Biochemist: The target is the Ig-like C2-type domain of human cell adhesion molecule 2: PSVKIIPSTPFPQEGQPLILTCESKGKPLPEPVLWTKDGGELPDPDRMVVSGRELNILFLNKTDNGTYRCEATNTIGQSSAEYVLI

The starting binder is a nanobody: QWQLVESGGGLVQAGGSLRLSCTASGFPFSIYILGWYRQTAGNEREWVAFISPRGKLYYADSVKGRFTISRDNAKNTVYLQMNSLKPEDTAVYYCAALGLVEKGGSYILELYWGQGTPVTVSS

Structure prediction before any mutation:
Amino acid sequence: PSVKIIPSTPFPQEGQPLILTCESKGKPLPEPVLWTKDGGELPDPDRMVVSGRELNILFLNKTDNGTYRCEATNTIGQSSAEYVLI
Amino acid sequence: QWQLVESGGGLVQAGGSLRLSCTASGFPFSIYILGWYRQTAGNEREWVAFISPRGKLYYADSVKGRFTISRDNAKNTVYLQMNSLKPEDTAVYYCAALGLVEKGGSYILELYWGQGTPVTVSS
């Protein structure tokens, strides 16, 4: 599959919500995507909640700077996309 | 139904302390991130402090070391202890609850506000 990450706003602000959507092209199948931050697990399960293809950051914190990655897997291989939050 | 009621605001001299309270009714308080925003006249509101359902604490840089947030889930209440107050802390303080709640097979981001409690810090 082909994926990209679409932020809910081009201007993320500390203390405000941000939703990152892992959008796939082609014939979409409902399946969970894998979200990581800086090559590891998401840091804050109470505040960063995965729902389907969305990573919901309920409010942005200064420590959220970094590279977010979503991965989608099909029967042939994997596709991924990255979003850099500053 | 859903209600957040702030109390504890008022007038205090610089260097003094106040304790704000926010009591919730009509919702499952224990699963929400709770916190406080504040707004000065003519400016956007800014976040102050949040506490997660599991007790993780978040503070804005301007209040770290001076303010303490806590929650009492048995009383459906979140508190903000404000010490060493400065004139720049003068604002209307708003209680907020944030959560991602499942409705109809989907998750909905919910954000609720109180009506605000004014705090004035005189020099």

Which site are we considering?

Structural biologist: A surface of strands and loops, including the target's hydrophobic P17, I19, V49, L58 and F59, polar S51 and N56, and charged D44, D46 and R47. All structures and effects on binding here are computed, not measured. Numbering is sequential along each chain, with no antibody scheme. Each variant is compared with the template, the best design so far.

Biochemist: The starting nanobody has no reliable placement on the target, so its contacts are unknown. Is P to T at position 53, in its CDR2, predicted to be an improvement?

Structural biologist: No, it is roughly equal, and the template stays. T53 only grazes the target's D46, probably too little to matter.

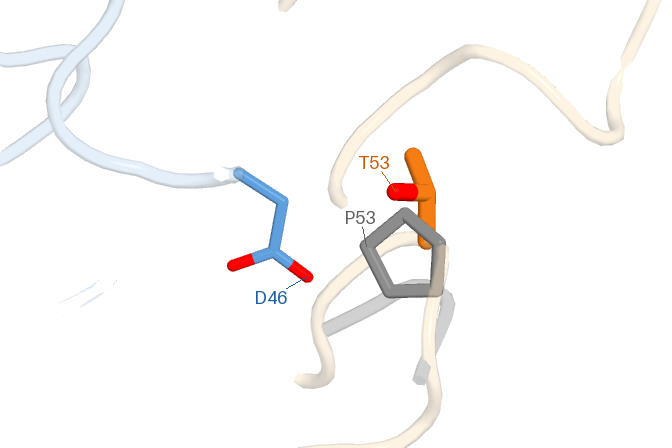
P to T at position 53 near target D46, with the old side chain gray, the new one orange and target residues blue. Throughout, dashed lines are the polar contacts of just the one model drawn; the description keeps to bonds found in a majority of the models.

Biochemist: Following R to E at position 54, another CDR2 residue with unknown partners, how does the binder compare?

Structural biologist: It is predicted to bind comparably, so R54 stays. E54 lies close to the target's D46, a pairing of negative charges that offers no obvious benefit.

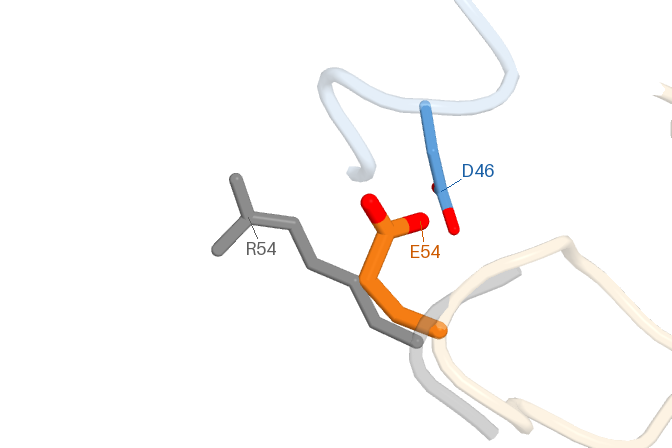
R to E at position 54, with target D46.

Biochemist: Could L to M at position 98, in the still unplaced CDR3, give a tighter hold?

Structural biologist: No, the predicted hold stays similar, and the mutation is dropped. The placement remains uncertain, so there are no contacts to interpret.

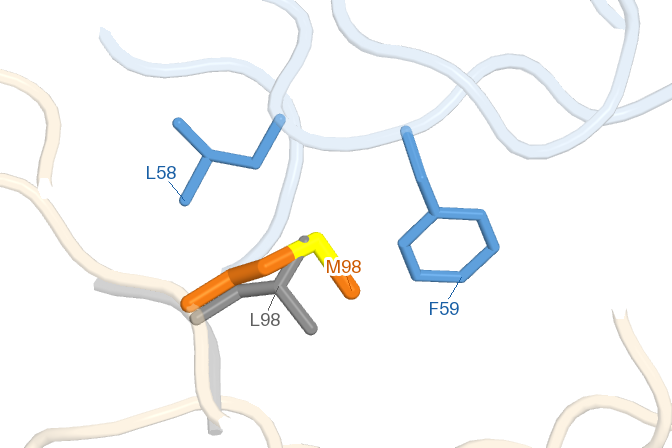
L to M at position 98, with target L58 and F59.

Biochemist: In CDR1, I33 has no assignable contacts either. Is I to P at position 33 expected to improve on the template?

Structural biologist: No, it is a predicted step backward. There is no dependable pose to explain it, though proline restricts the backbone and might distort the loop.

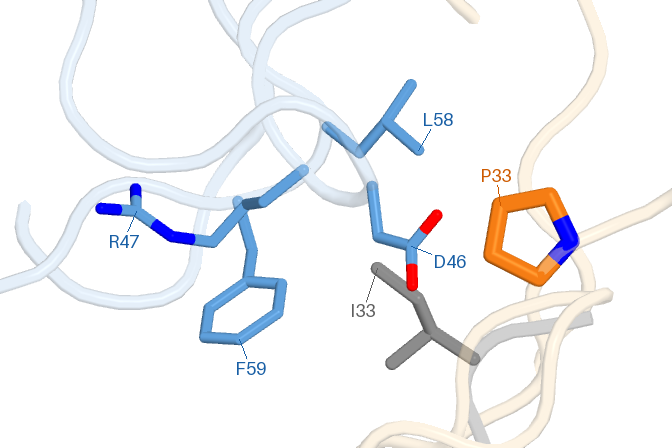
I to P at position 33, with target D46, R47, L58 and F59.

Biochemist: How does the binder compare after S to F at position 52, in CDR2, where the serine's partners are also unknown?

Structural biologist: Its computed binding is worse, so S52 stays. A bulky ring may be hard to accommodate, but the placement is too uncertain to tell.

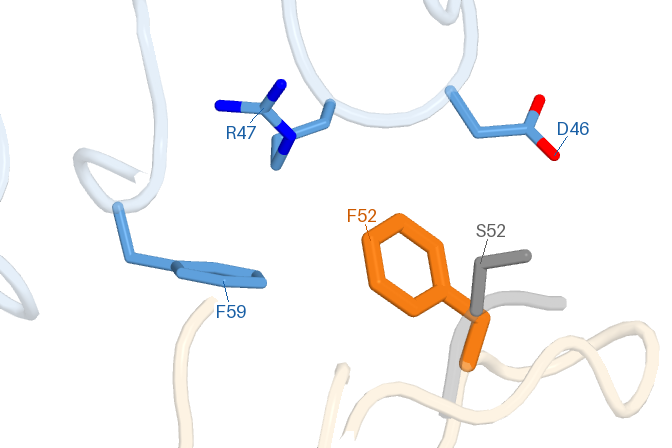
S to F at position 52, with target D46, R47 and F59.

Biochemist: Could Y to E at position 107, replacing a CDR3 tyrosine with no established contacts, tighten the hold?

Structural biologist: Yes, the predicted hold is tighter, and this becomes the template. The binder now has a defined pose, with E107 resting against the target's S51 and hydrogen bonding to it. A carboxylate is a good acceptor for a serine hydroxyl, which may help locate the loop.

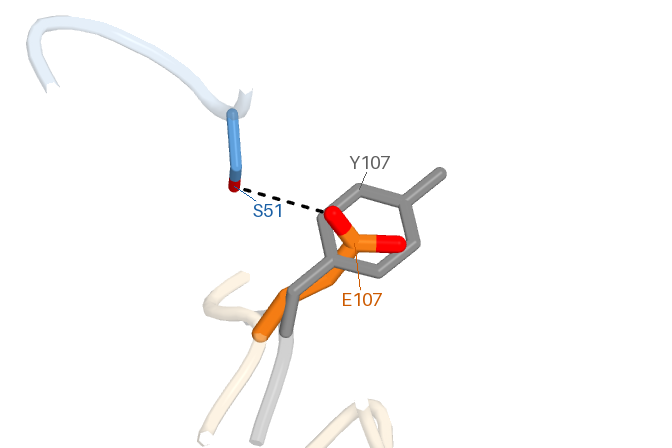
Y to E at position 107, with target S51.

Biochemist: In this template, L100 of CDR3 sits against the target's V49, N56 and L58. Is L to F at position 100 predicted to be an improvement?

Structural biologist: No, it is a large step backward in the prediction, and L100 stays. The binder loses its defined pose. I infer that this patch accommodates a branched aliphatic side chain much better than a larger, rigid ring.

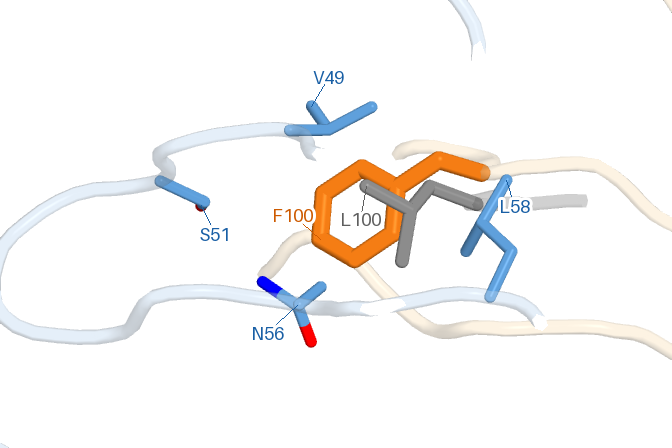
L to F at position 100, with target V49, S51, N56 and L58.

Biochemist: One variant combines Y to F at position 32 and I to L at position 33, in CDR1, with L to V at position 98, in CDR3. Y32 has no persistent contact, I33 lies against the target's R47, L58 and F59, and the binder's L98 just brushes the latter two. How does it compare?

Structural biologist: It is predicted to bind better, and all three mutations enter the template. F32 still has no lasting contact, L33 meets the target's L58 and F59, and V98 settles against that same L58, which the binder's L100 no longer touches. The hydrophobic side chains may fit together better, but no single mutation can take the credit.

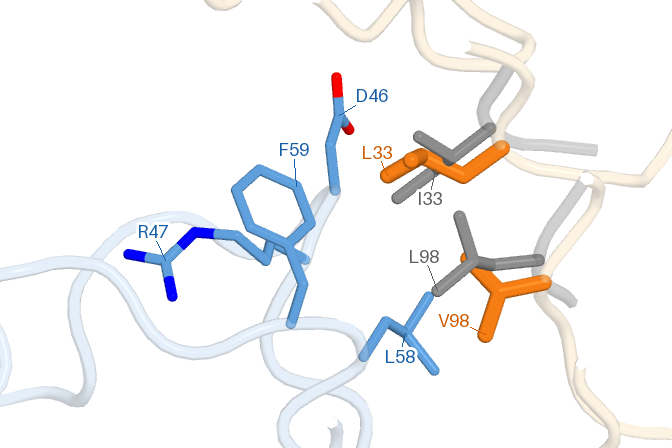
I to L at position 33 and L to V at position 98, with target D46, R47, L58 and F59.

Biochemist: The binder's L57, in CDR2, makes no consistent contact. Could L to T at position 57 give a tighter hold?

Structural biologist: No, the modelled hold is similar, and the template is unchanged. T57 does not engage the target either, which probably explains the indifference.

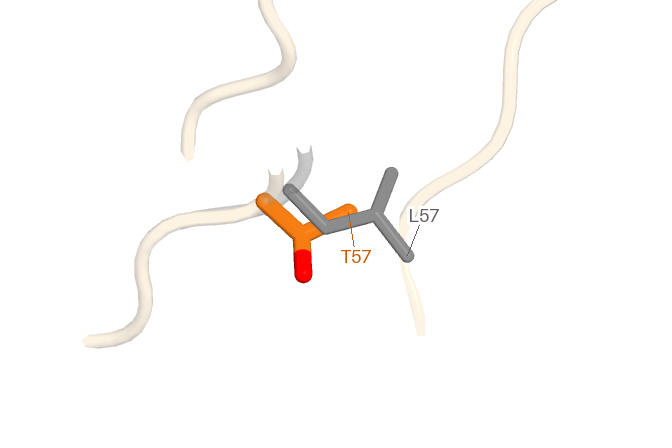
L to T at position 57, with no target residue near enough to draw.

Biochemist: F50 in CDR2 rests on the target's F59. Is F to V at position 50 expected to be an improvement?

Structural biologist: Yes, a predicted improvement, and V50 joins the template. It still touches F59, but its neighbors rearrange. The binder's P53 now meets the target's D46, R54 trades its salt bridge with D46 for a backbone hydrogen bond, and Y58 gains a hydrogen bond to the target's R47. Packing of the binder's S52 on D46 and Y58 on D44 is lost. The smaller side chain may let CDR2 settle more favorably against this charged loop.

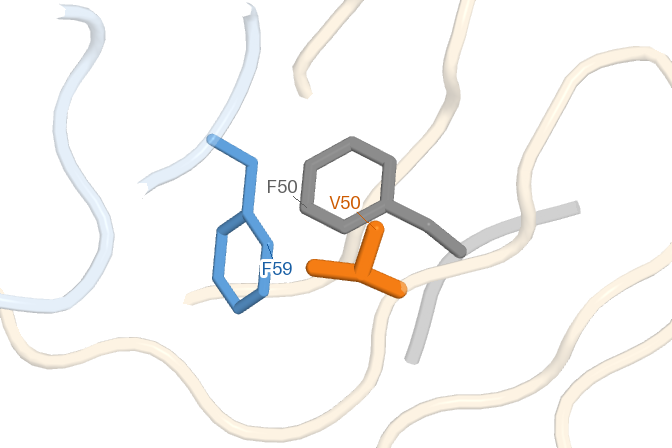
F to V at position 50, with target F59.

Biochemist: Consider L to D at position 33, Y to M at position 58 and L to H at position 109, one in each CDR. L33 now touches the target's R47, L58 and F59. The binder's Y58 hydrogen bonds to the target's D44 and R47 and lies against R47, F59 and N61, while L109 covers the target's P17, I19 and L58. How does this variant compare?

Structural biologist: Its predicted binding is far worse, and it is discarded. No reliable pose remains. Putting charged or polar groups on hydrophobic patches and removing the tyrosine's hydrogen bonds could each hurt, but their effects cannot be separated.

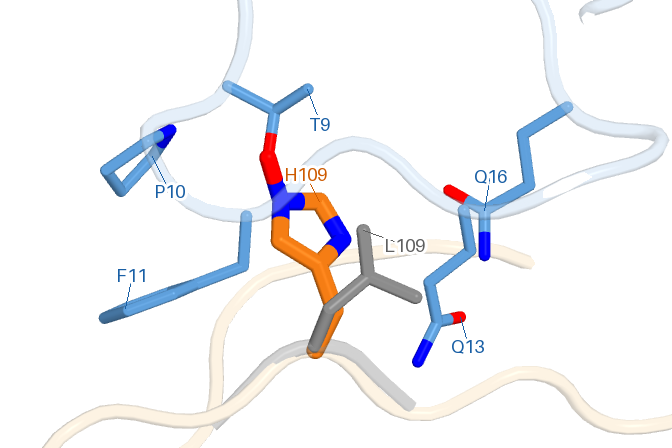
L to H at position 109, with the old binder overlaid on the new pose and target T9, P10, F11, Q13 and Q16 drawn.

Biochemist: S106 in CDR3 has no regular partner on the target. Could S to R at position 106 tighten the hold?

Structural biologist: Yes, the computed hold is tighter, and R106 is carried forward. It has no regular partner either, so the contacts do not explain the gain. Attraction to the target's nearby E54 is only a possibility.

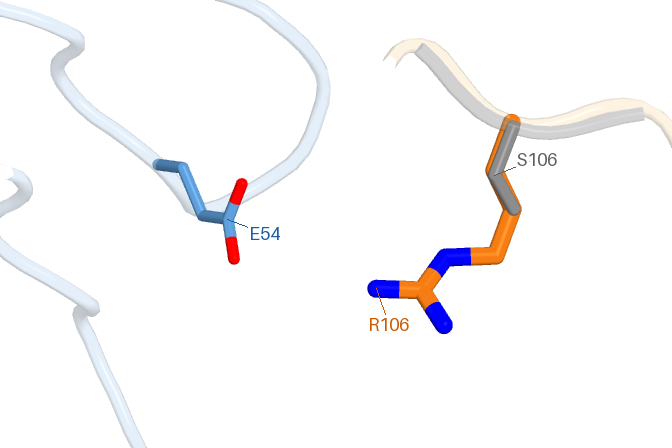
S to R at position 106, with target E54.

Biochemist: Back in CDR2, V50 touches the target's F59. Is V to Y at position 50 predicted to improve on the template?

Structural biologist: No, it is a predicted step backward. Y50 keeps the F59 contact, but CDR2 returns to its earlier arrangement. R54 regains its salt bridge with the target's D46 and loses the backbone hydrogen bond, P53 leaves D46, and Y58 loses its hydrogen bond to the target's R47. This suggests that an aromatic ring here displaces its neighbors.

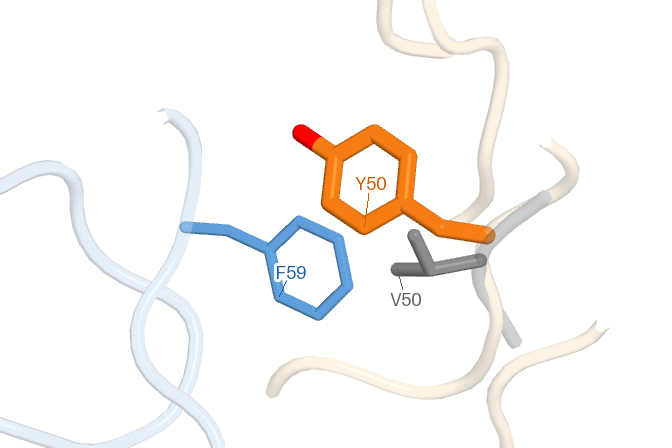
V to Y at position 50, with target F59.

Biochemist: Following G to D at position 55, a CDR2 glycine without stable target contacts, how does the binder compare?

Structural biologist: It is expected to bind worse, so G55 stays. D55 makes no stable contact to account for that. The turn may need glycine's flexibility, or the added charge may be unwelcome near the target's acidic loop.

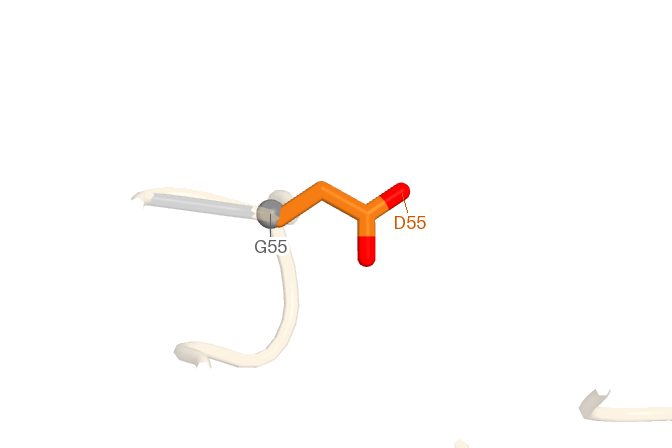
G to D at position 55, with no target residue near enough to draw.

Biochemist: With R106 in place, could V to F at position 50, restoring the original residue against the target's F59, give a tighter hold?

Structural biologist: No, the predicted hold is looser, and V50 stays. F50 touches F59, and the binder's S52 and Y58 recover their packing on the target's D46 and D44, respectively. However, P53 leaves D46, R54 loses its backbone hydrogen bond there, and the binder's K56 stops packing against D44. Again, bulk at position 50 seems to shift CDR2.

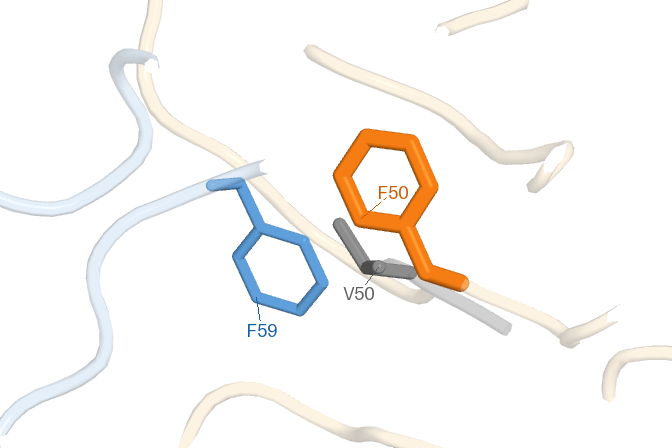
V to F at position 50, with target F59.

Biochemist: V98 in CDR3 leans on the target's L58. Is V to T at position 98 expected to be an improvement?

Structural biologist: No, the prediction is roughly equal, so V98 remains. Threonine has nearly the same shape and keeps the contact, which may be why its hydroxyl is tolerated.

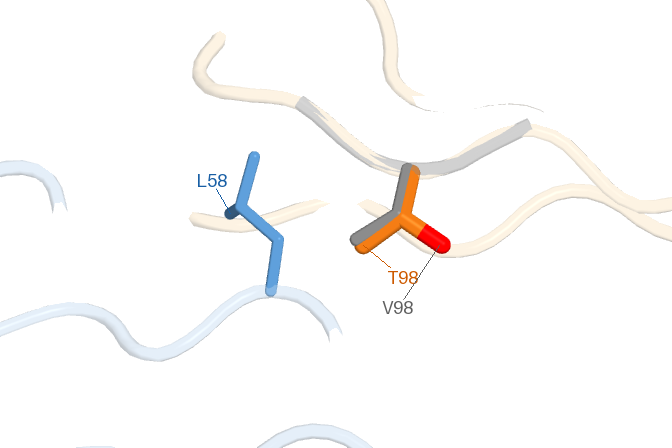
V to T at position 98, with target L58.

Biochemist: Take V to F at position 50, V to I at position 98 and E to D at position 107 together. The valines touch the target's F59 and L58, respectively, and E107 hydrogen bonds to its S51. How does the binder compare?

Structural biologist: It is predicted to bind worse, and the template stands. F50 still meets F59, I98 reaches both L58 and F59, and D107 keeps the hydrogen bond while also packing against S51. Elsewhere, the binder's L33 leaves the target's R47, and the P53 contact and R54 backbone hydrogen bond to D46 disappear again. F50 is unfavorable by itself, so the other two mutations cannot be judged.

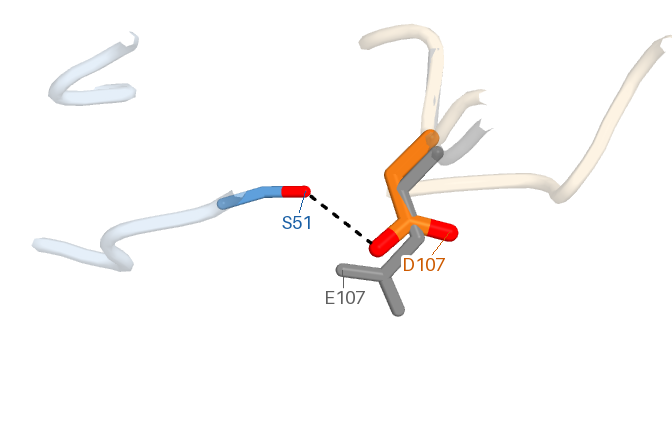
E to D at position 107, with target S51.

Biochemist: Which design is best overall?

Structural biologist: The template carrying F32, L33, V50, V98, R106 and E107. It is predicted to bind far better than the start, with a confidently modelled interface. Its sequence is: QWQLVESGGGLVQAGGSLRLSCTASGFPFSIFLLGWYRQTAGNEREWVAVISPRGKLYYADSVKGRFTISRDNAKNTVYLQMNSLKPEDTAVYYCAAVGLVEKGGREILELYWGQGTPVTVSS

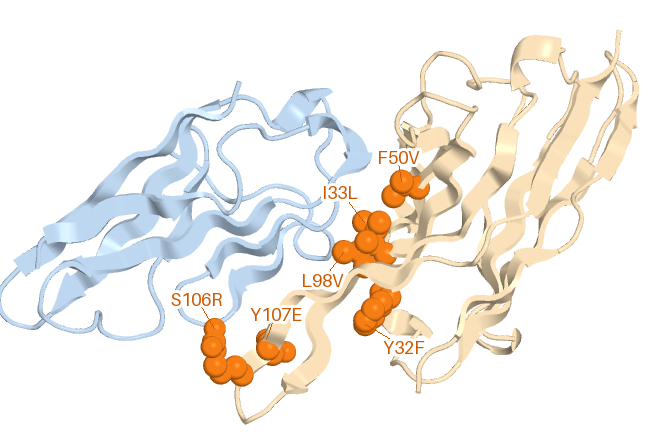
The whole final complex, with the target pale blue, the binder pale orange and side chains that differ from the start as orange spheres.

Biochemist: What does this target want from a binder?

Structural biologist: The predictions favor closely fitted aliphatic side chains over its hydrophobic center. The binder's L33, V50 and V98 cover the target's L58 and F59, with threonine tolerated at position 98. L100 fits against the target's V49 and N56, L109 against its P17, I19 and L58, and L111 against its P17.

Around that center, they favor polar partners. The binder's S52, P53 and R54 engage the target's D46, K56 forms a salt bridge with its D44, and Y58 hydrogen bonds to its D44 and R47. E107 supplies an acceptor for the target's S51, and R106 is favored for unclear reasons. The framework also makes contacts, though no mutation tests them: Y37 with the target's G15 backbone, W47 with its E14, G15 and F59, and D61 with its K62.

The predictions argue against aromatic rings at position 50, phenylalanine at 100, aspartate at 55, and the combination of D33, M58 and H109. Proline at 33 and phenylalanine at 52 are also disfavored, at least in the starting nanobody. Above all, they favor hydrophobic side chains small enough to let the surrounding loops reach their polar partners.